Side-chain chemistry at a minibinder interface with a gamma carbonic anhydrase family protein

A surface that mixes hydrophobic side chains, charged groups and exposed backbone poses a chemical problem: a binder must cover the nonpolar parts without stranding polar groups away from water. Such a site, formed mostly of loops on a gamma carbonic anhydrase family protein from Actinomycetes, was the target of a 66-residue helical minibinder. All structures and effects on binding were computed, not measured.

Target sequence: MLLEHRGARPVVPESAYVAPSAVLCGAVVLGERARILHGAVLTAENGEVRVGADVVVMENALVRSRAGHPAILGDAVLVGPHAHVNGAVAEDEVFIATGASMSPERSRAPGRSCGSTACCT

Starting binder sequence: DSRRVFYELFREMADLLAEGKMDQRASDRLIDKLRAALDAAPPDDAVARRMYNMMTTNLTERIANQ

Modelled complex:
């Protein structure tokens, strides 16, 4: 469930819930009252994964950092089932729908990267 | 403000799951609240509809698999 990677360990506050089948690997920092549901994977291969307070990461979602691109979930973000956050930043209260993907912006075209609720508006 | 209601309902669902208290009755109450929240939202609020659809699908599938 909680795995060390390259000398970094997940930080899980006492107020957080991590389901038995969830995997946290490496430099993963959970905020207060975070809820990590069954089969979710939060993994920091390079850099870190930071999870704000009151975040819900639903079943089988994948949150991972990439080289040069930490994964950052703001406070009260909801990550839907099977969603993939790949080295991306979700601001506070962003809703990431079932199966949606977020990745680092590769183009400088503004307003185009949104596959989730808050970003699309 | 209608979106705030959806966020609060997501948290209620997550708390019930974390506490092992999600059952058919709790799911039915959440679905009723979700319908009310969707009905109160502007008809062109695509985000509210997506939140509603995602949550009701998740609740329905979860209970069916218990």
């Amino acid at each position: 469930m909680l795995l060390e990677h390259r000398g970094a360990r997940p930080v899980v506050p006492e107020s957080a819930y991590v389901a038995p089948s969830a995997v946290l690997c490496g430099a993963v920092v959970l905020g207060e009252r975070a809820r990590i549901l069954h089969g979710a994977v939060l993994t920091a291969e390079n850099g870190e994964v930071r999870v704000g307070a009151d975040v819900v990461v639903m079943e089988n979602a994948l949150v991972r950092s990439r080289a040069g691109h930490p994964a950052i979930l703001g406070d009260a973000v909801l990550v839907g089932p099977h969603a993939h956050v790949n080295g991306a930043v979700a601001e506070d209260e962003v809703f990431i729908a079932t199966g949606a993907s977020m990745s680092p912006e590769r183009s400088r075209a503004p307003g185009r990267s949104c596959g989730s609720t808050a970003c699309c508006t | 403000d209608s979106r705030r209601v959806f966020y609060e309902l997501f948290r209620e669902m997550a708390d019930l799951l974390a506490e092992g208290k999600m059952d058919q009755r709790a799911s039915d109450r959440l679905i009723d609240k979700l319908r009310a929240a969707l009905d109160a939202a502007p008809p062109d609020d695509a985000v509210a509809r997506r939140m509603y659809n995602m949550m009701t699908t998740n609740l329905t599938e979860r209970i069916a698999n218990q």

Initially, helix 1 of the binder set F10 against target L78 and Y7 against target E93, while R11 and D15 formed salt bridges with target D54 and R35, respectively. On helix 3, M54 lay across a patch that included target M58, L78 and F95. Each design was made from, and compared with, the best so far, termed the baseline.

The predicted consequence of F10M, A14M, R50Y and R62K for complex formation was a loss. Binder A14 had rested against target R35 and V56, where methionine may have lacked room, and binder R62 had paired with target E59. No reliable placement emerged, so the cause remained unresolved and the starting design was retained.

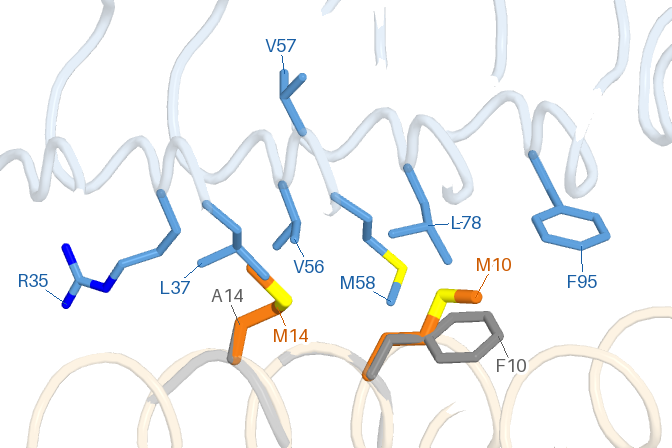
A14M and F10M are overlaid on the earlier pose near target R35, V56 and L78, with old side chains gray, new ones orange and target residues blue. Only one of the repeated predictions is pictured each time, with dashes for its possible hydrogen bonds; a bond that most other predictions lack is treated as absent in the text.

The binder carrying Y7H, V47I and N58Y was predicted to bind far better than the baseline, and replaced it. In a different pose, binder H7 touched target A76 and hydrogen-bonded to E93, whose backbone the tyrosine had bound. Binder position 58 moved from target M58 to L78 and F95, nonpolar partners suited to an aromatic ring, while position 47 still made no steady contact. No single change could be credited.

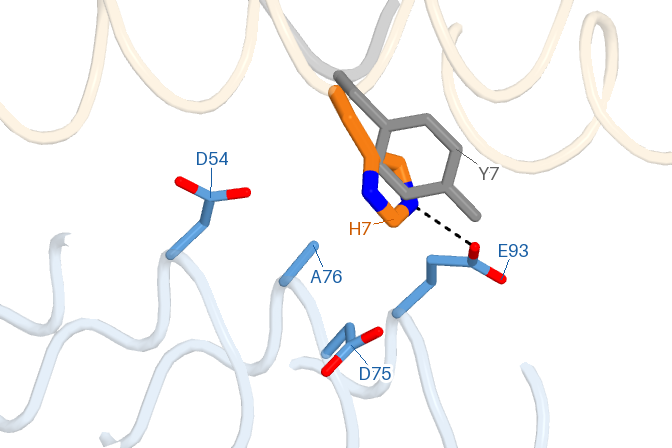
Y7H appears near target A76 and E93, with the old binder laid onto the new pose.

R3G, R50Q and M54L, compared with this baseline, produced much looser predicted binding. Both binder arginines had formed salt bridges with target E93, which neither replacement could supply. The pose changed, and binder position 54 kept target F95 but exchanged E93, S116 and T117 for P81. The lost charge pairing plausibly contributed.

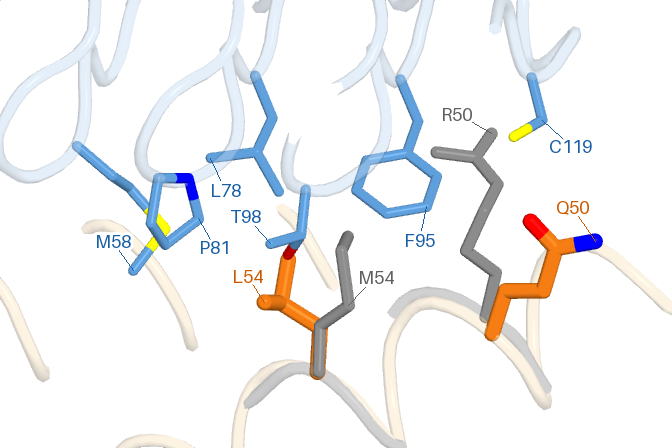
M54L and R50Q appear near target P81 and F95, with the old binder superimposed on the new pose.

With R11T, A14P, R50Y and M54H, the design was expected to be a much worse binder. Its position on the target was uncertain, but the changes removed the arginines paired with target D54 and E93. Proline, which lacks a backbone amide hydrogen, may also have disturbed helix 1.

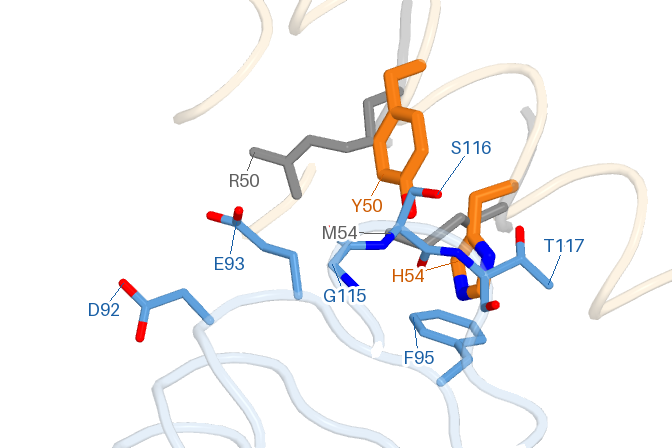
R50Y and M54H are overlaid on the earlier pose beside target E93, F95 and S116.

For F10L, A18G, M54W and Y58N, the computed effect on binding was a large loss. Binder F10 had spread across target D54, V56, A76, V77, L78 and F95, whereas leucine reached only V56 and L78 in a shifted pose. Binder W54 met only target L78, and N58 merely grazed target M58. A new backbone hydrogen bond from binder G18 to target H38 apparently could not offset the reduced packing.

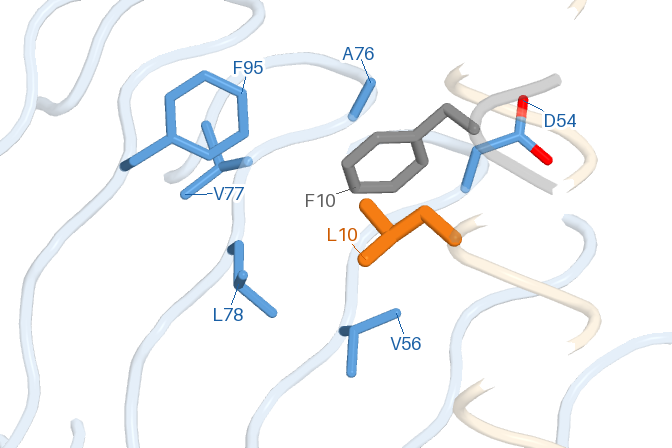
F10L is drawn among target V56, A76, L78 and F95.

The design bearing D15Y, R50V, M54V and Y58P fell far below the baseline in predicted binding. No dependable complex was obtained. The changes eliminated the charges that had paired with target R35 and E93, and both valine and proline favor helices poorly, so helix 3 may have suffered as well.

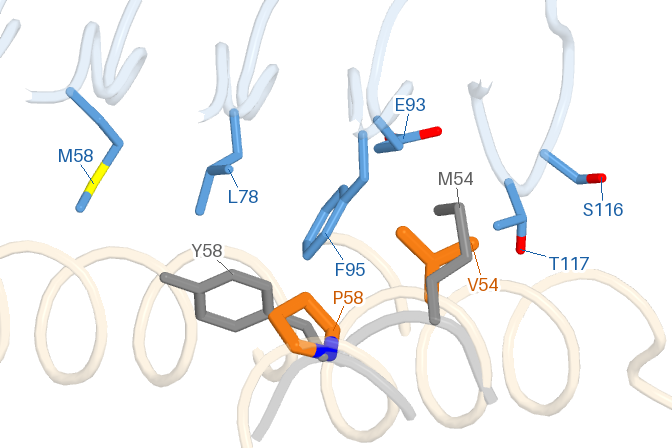
M54V and Y58P are placed on the earlier pose near target L78, F95 and T117.

Introducing H7W, R11N, M54R and M55W gave much weaker modelled binding. Binder H7 and R11 had made polar contacts with target E93 and D54, and both methionines had lain against target F95. Added bulk and charge may have fitted that surface badly, although no trustworthy pose was available to confirm this.

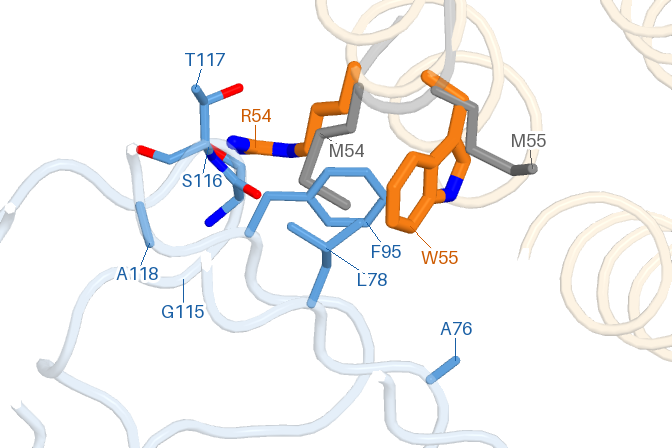
M54R and M55W are overlaid on the earlier pose near target L78, F95 and S116.

F10H, M54Y and M55W yielded what was predicted to be a much poorer binder. It could not be placed with confidence. Polar histidine was probably ill suited to the largely hydrophobic surroundings of binder F10, and rigid rings may have adapted to target F95 less readily than the flexible methionines.

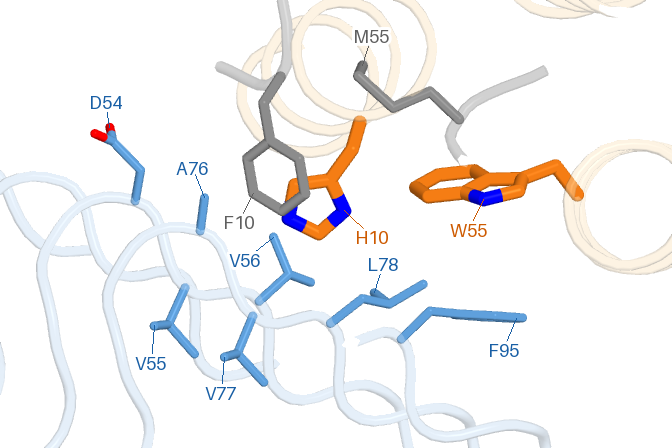
F10H and M55W are shown with target V56, L78 and F95.

The predicted effect of R3Y alone on complex formation was a gain, and it entered the baseline. Binder R3 had formed a salt bridge with target E93. Tyrosine instead hydrogen-bonded to the backbone of target A76 and V94 and packed against L78, E93, V94 and F95. A ring bearing a hydroxyl seemed to answer both the nonpolar and polar demands of this spot. As the pose shifted, binder H7 traded its hydrogen bond with target E93 for one with the backbone of target D54, while binder D1 came close to the like-charged E93.

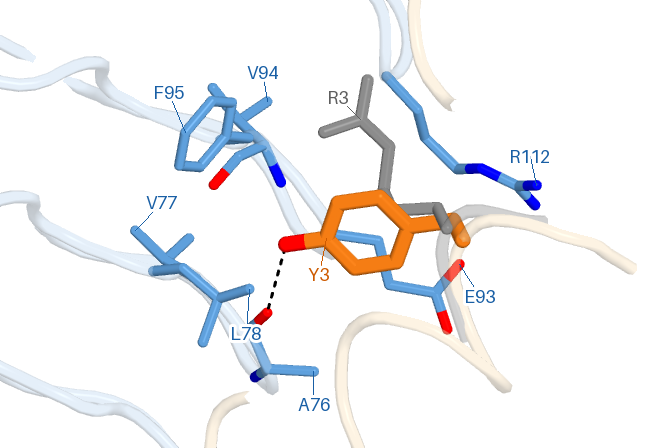
R3Y appears beside target A76, E93, V94 and F95, with the old binder laid onto the new pose.

The binder carrying F10Y was predicted to underperform the baseline. The new ring retained target M58 and L78 but lost V56, and elsewhere binder L17 left target L37. The added hydroxyl may have been awkward to accommodate among these nonpolar side chains, and the change was set aside.

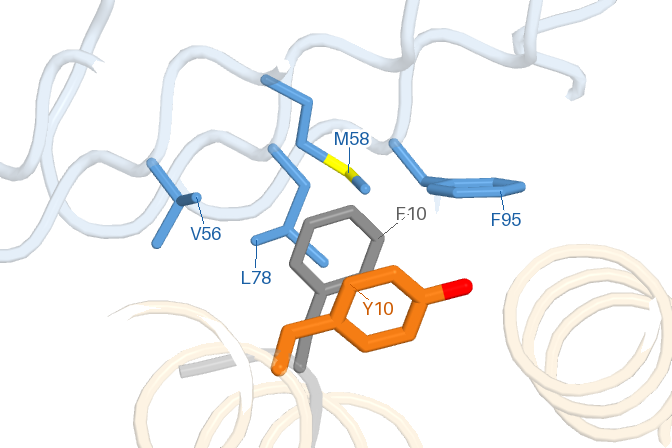
F10Y is drawn with target V56, M58 and L78.

D1N, F10Y, R11M and R50G together produced tighter predicted binding, and all were carried forward. Binder N1 removed a negative charge near target E93, at the price of a salt bridge with target R112. Binder R11 had paired with target D54 and bonded to nearby backbone, but lay close to the positive target R35; methionine packed against R33, R35 and D54 without that repulsion. Binder G50 gave up a hydrogen bond to the backbone of target C114, and Y10 again lacked contact with target V56. Since F10Y alone had been unfavorable, the gain presumably depended on its companions, perhaps through relief of like-charge encounters.

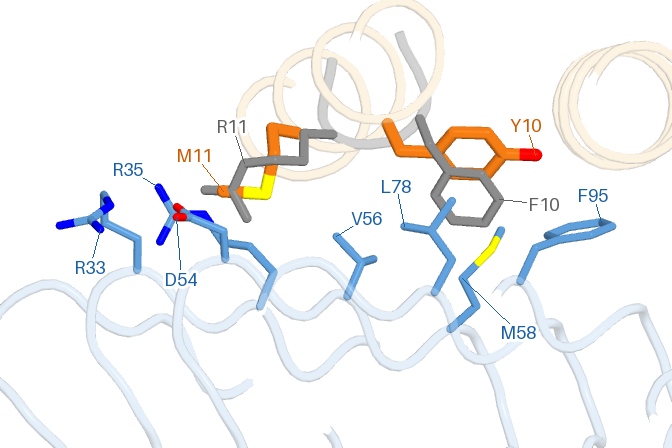
R11M and F10Y appear with target R33, R35, D54, M58 and L78.

With Y3R, M11R, A18F and Y58S, the design was expected to bind far less well. Binder R3 held none of the tyrosine's contacts, and S58 only brushed target M58, where the ring had covered M58 and E59. Binder F18 met target Y17, as alanine had. Binder R11 recovered its salt bridge with target D54, but H7 lost its hold on that residue.

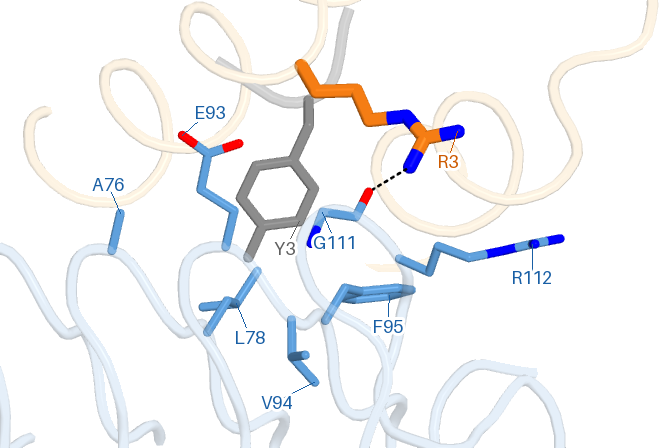
Y3R is shown near target A76, E93, V94 and R112.

For Y3R by itself, the computed consequence was a loss of binding. Arginine surrendered the hydrogen bonds to the backbone of target A76 and V94, along with the surrounding packing, and did not regain its earlier salt bridge. This supported the value of binder Y3, while the smaller penalty suggested that the other changes in the preceding design had added to the damage.

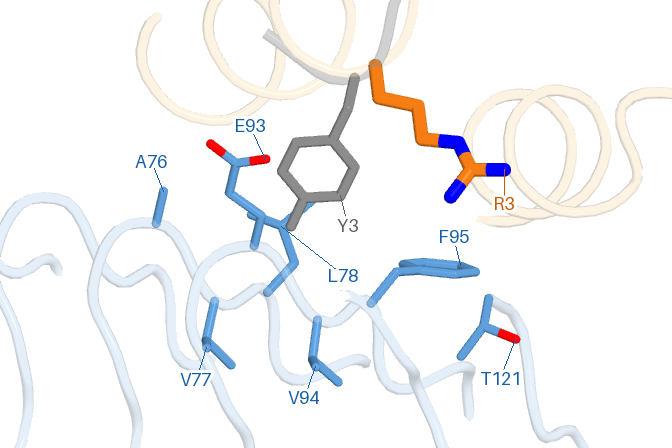
Y3R is drawn beside target A76, L78, V94 and F95.

The design bearing Y3R, H7R, M54L and Y58F greatly underperformed the baseline in modelled binding. Binder R3 again found no steady partner, and position 7 abandoned target D54, A76 and L78 for a salt bridge with E93. Binder L54 gained target M58 but lost G80, A97 and T98, whereas F58 kept the tyrosine's partners. The contacts thus pointed tentatively to positions 7 and 54 for the cost beyond Y3R.

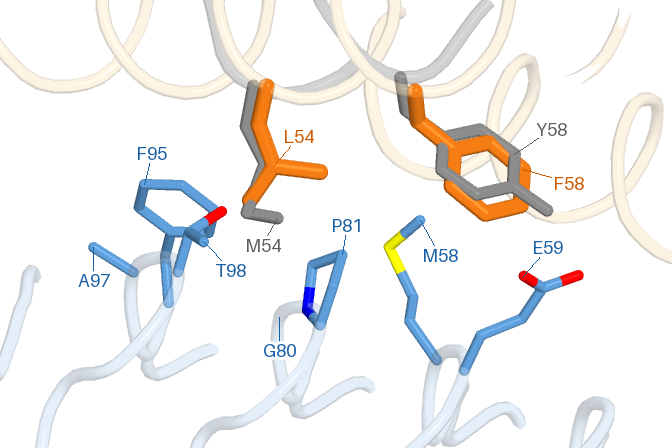
M54L and Y58F appear with target M58, E59, P81 and F95.

N1E, H7L, Y10K and I47V led to much looser predicted binding than the baseline. No credible pose resulted. Leucine could not reproduce a side-chain hydrogen bond to target D54, lysine brought charge to a position that had faced target M58 and L78, and glutamate may have restored repulsion with target E93.

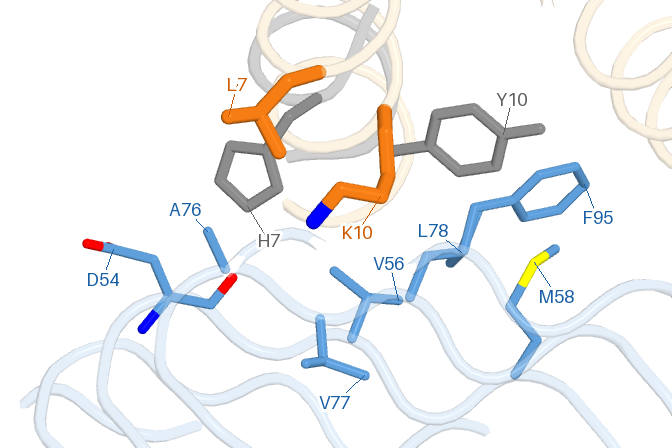
Y10K and H7L are shown near target D54, M58, A76 and L78.

R35D in the binder was predicted to be roughly neutral for binding, and the baseline was kept. This position lay on helix 2 and made no steady target contact with either side chain, which probably explained why reversing its charge mattered so little.

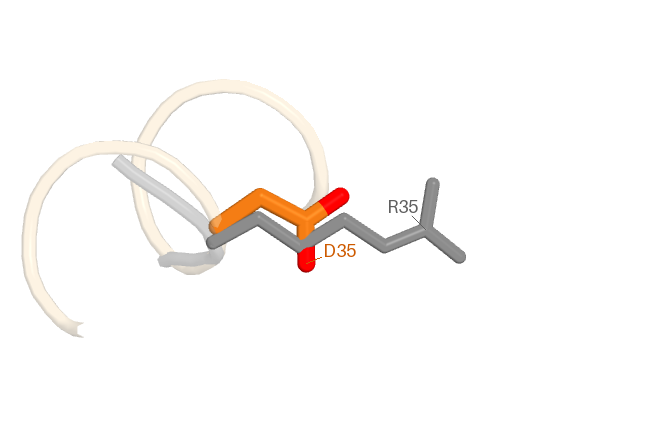
Binder R35D is shown with no target residue near enough to be drawn.

The best design overall therefore combined D1N, R3Y, Y7H, F10Y, R11M, V47I, R50G and N58Y, and its predicted binding was far better than that of the starting design, with a confidently modelled interface.

Final binder sequence: NSYRVFHELYMEMADLLAEGKMDQRASDRLIDKLRAALDAAPPDDAIARGMYNMMTTYLTERIANQ

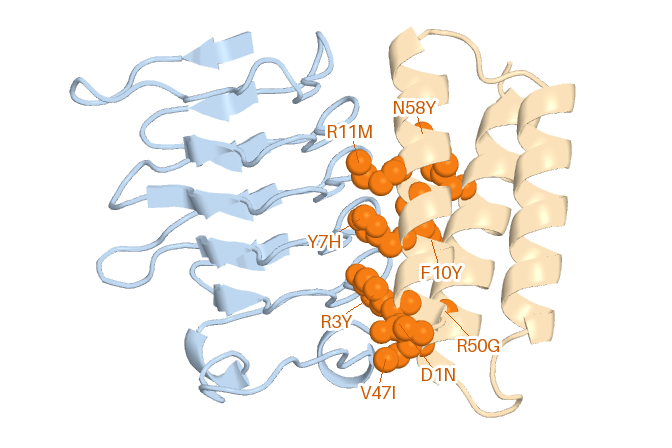
The final complex shows the target in pale blue, the binder in pale orange and the changed side chains as orange spheres.

Taken together, the predictions favored a binder that covered target M58, L78 and F95 while hydrogen-bonding to neighboring backbone. The clearest preference was for tyrosine at binder position 3, reaching target A76 and V94. Grouped changes also supported H7 against the backbone of target D54, an uncharged M11 beside target R33 and R35, a flexible M54 over target P81 and F95, and an aromatic ring at position 58. Position 10 appeared to need a largely nonpolar ring, with phenylalanine preferred to tyrosine in the direct comparison. Binder R4 and D15 supplied complementary charges for target E93 and R35. The predictions argued against arginine in place of Y3 and, less directly, against helical prolines, like charges in close proximity, and charged side chains on the hydrophobic patch.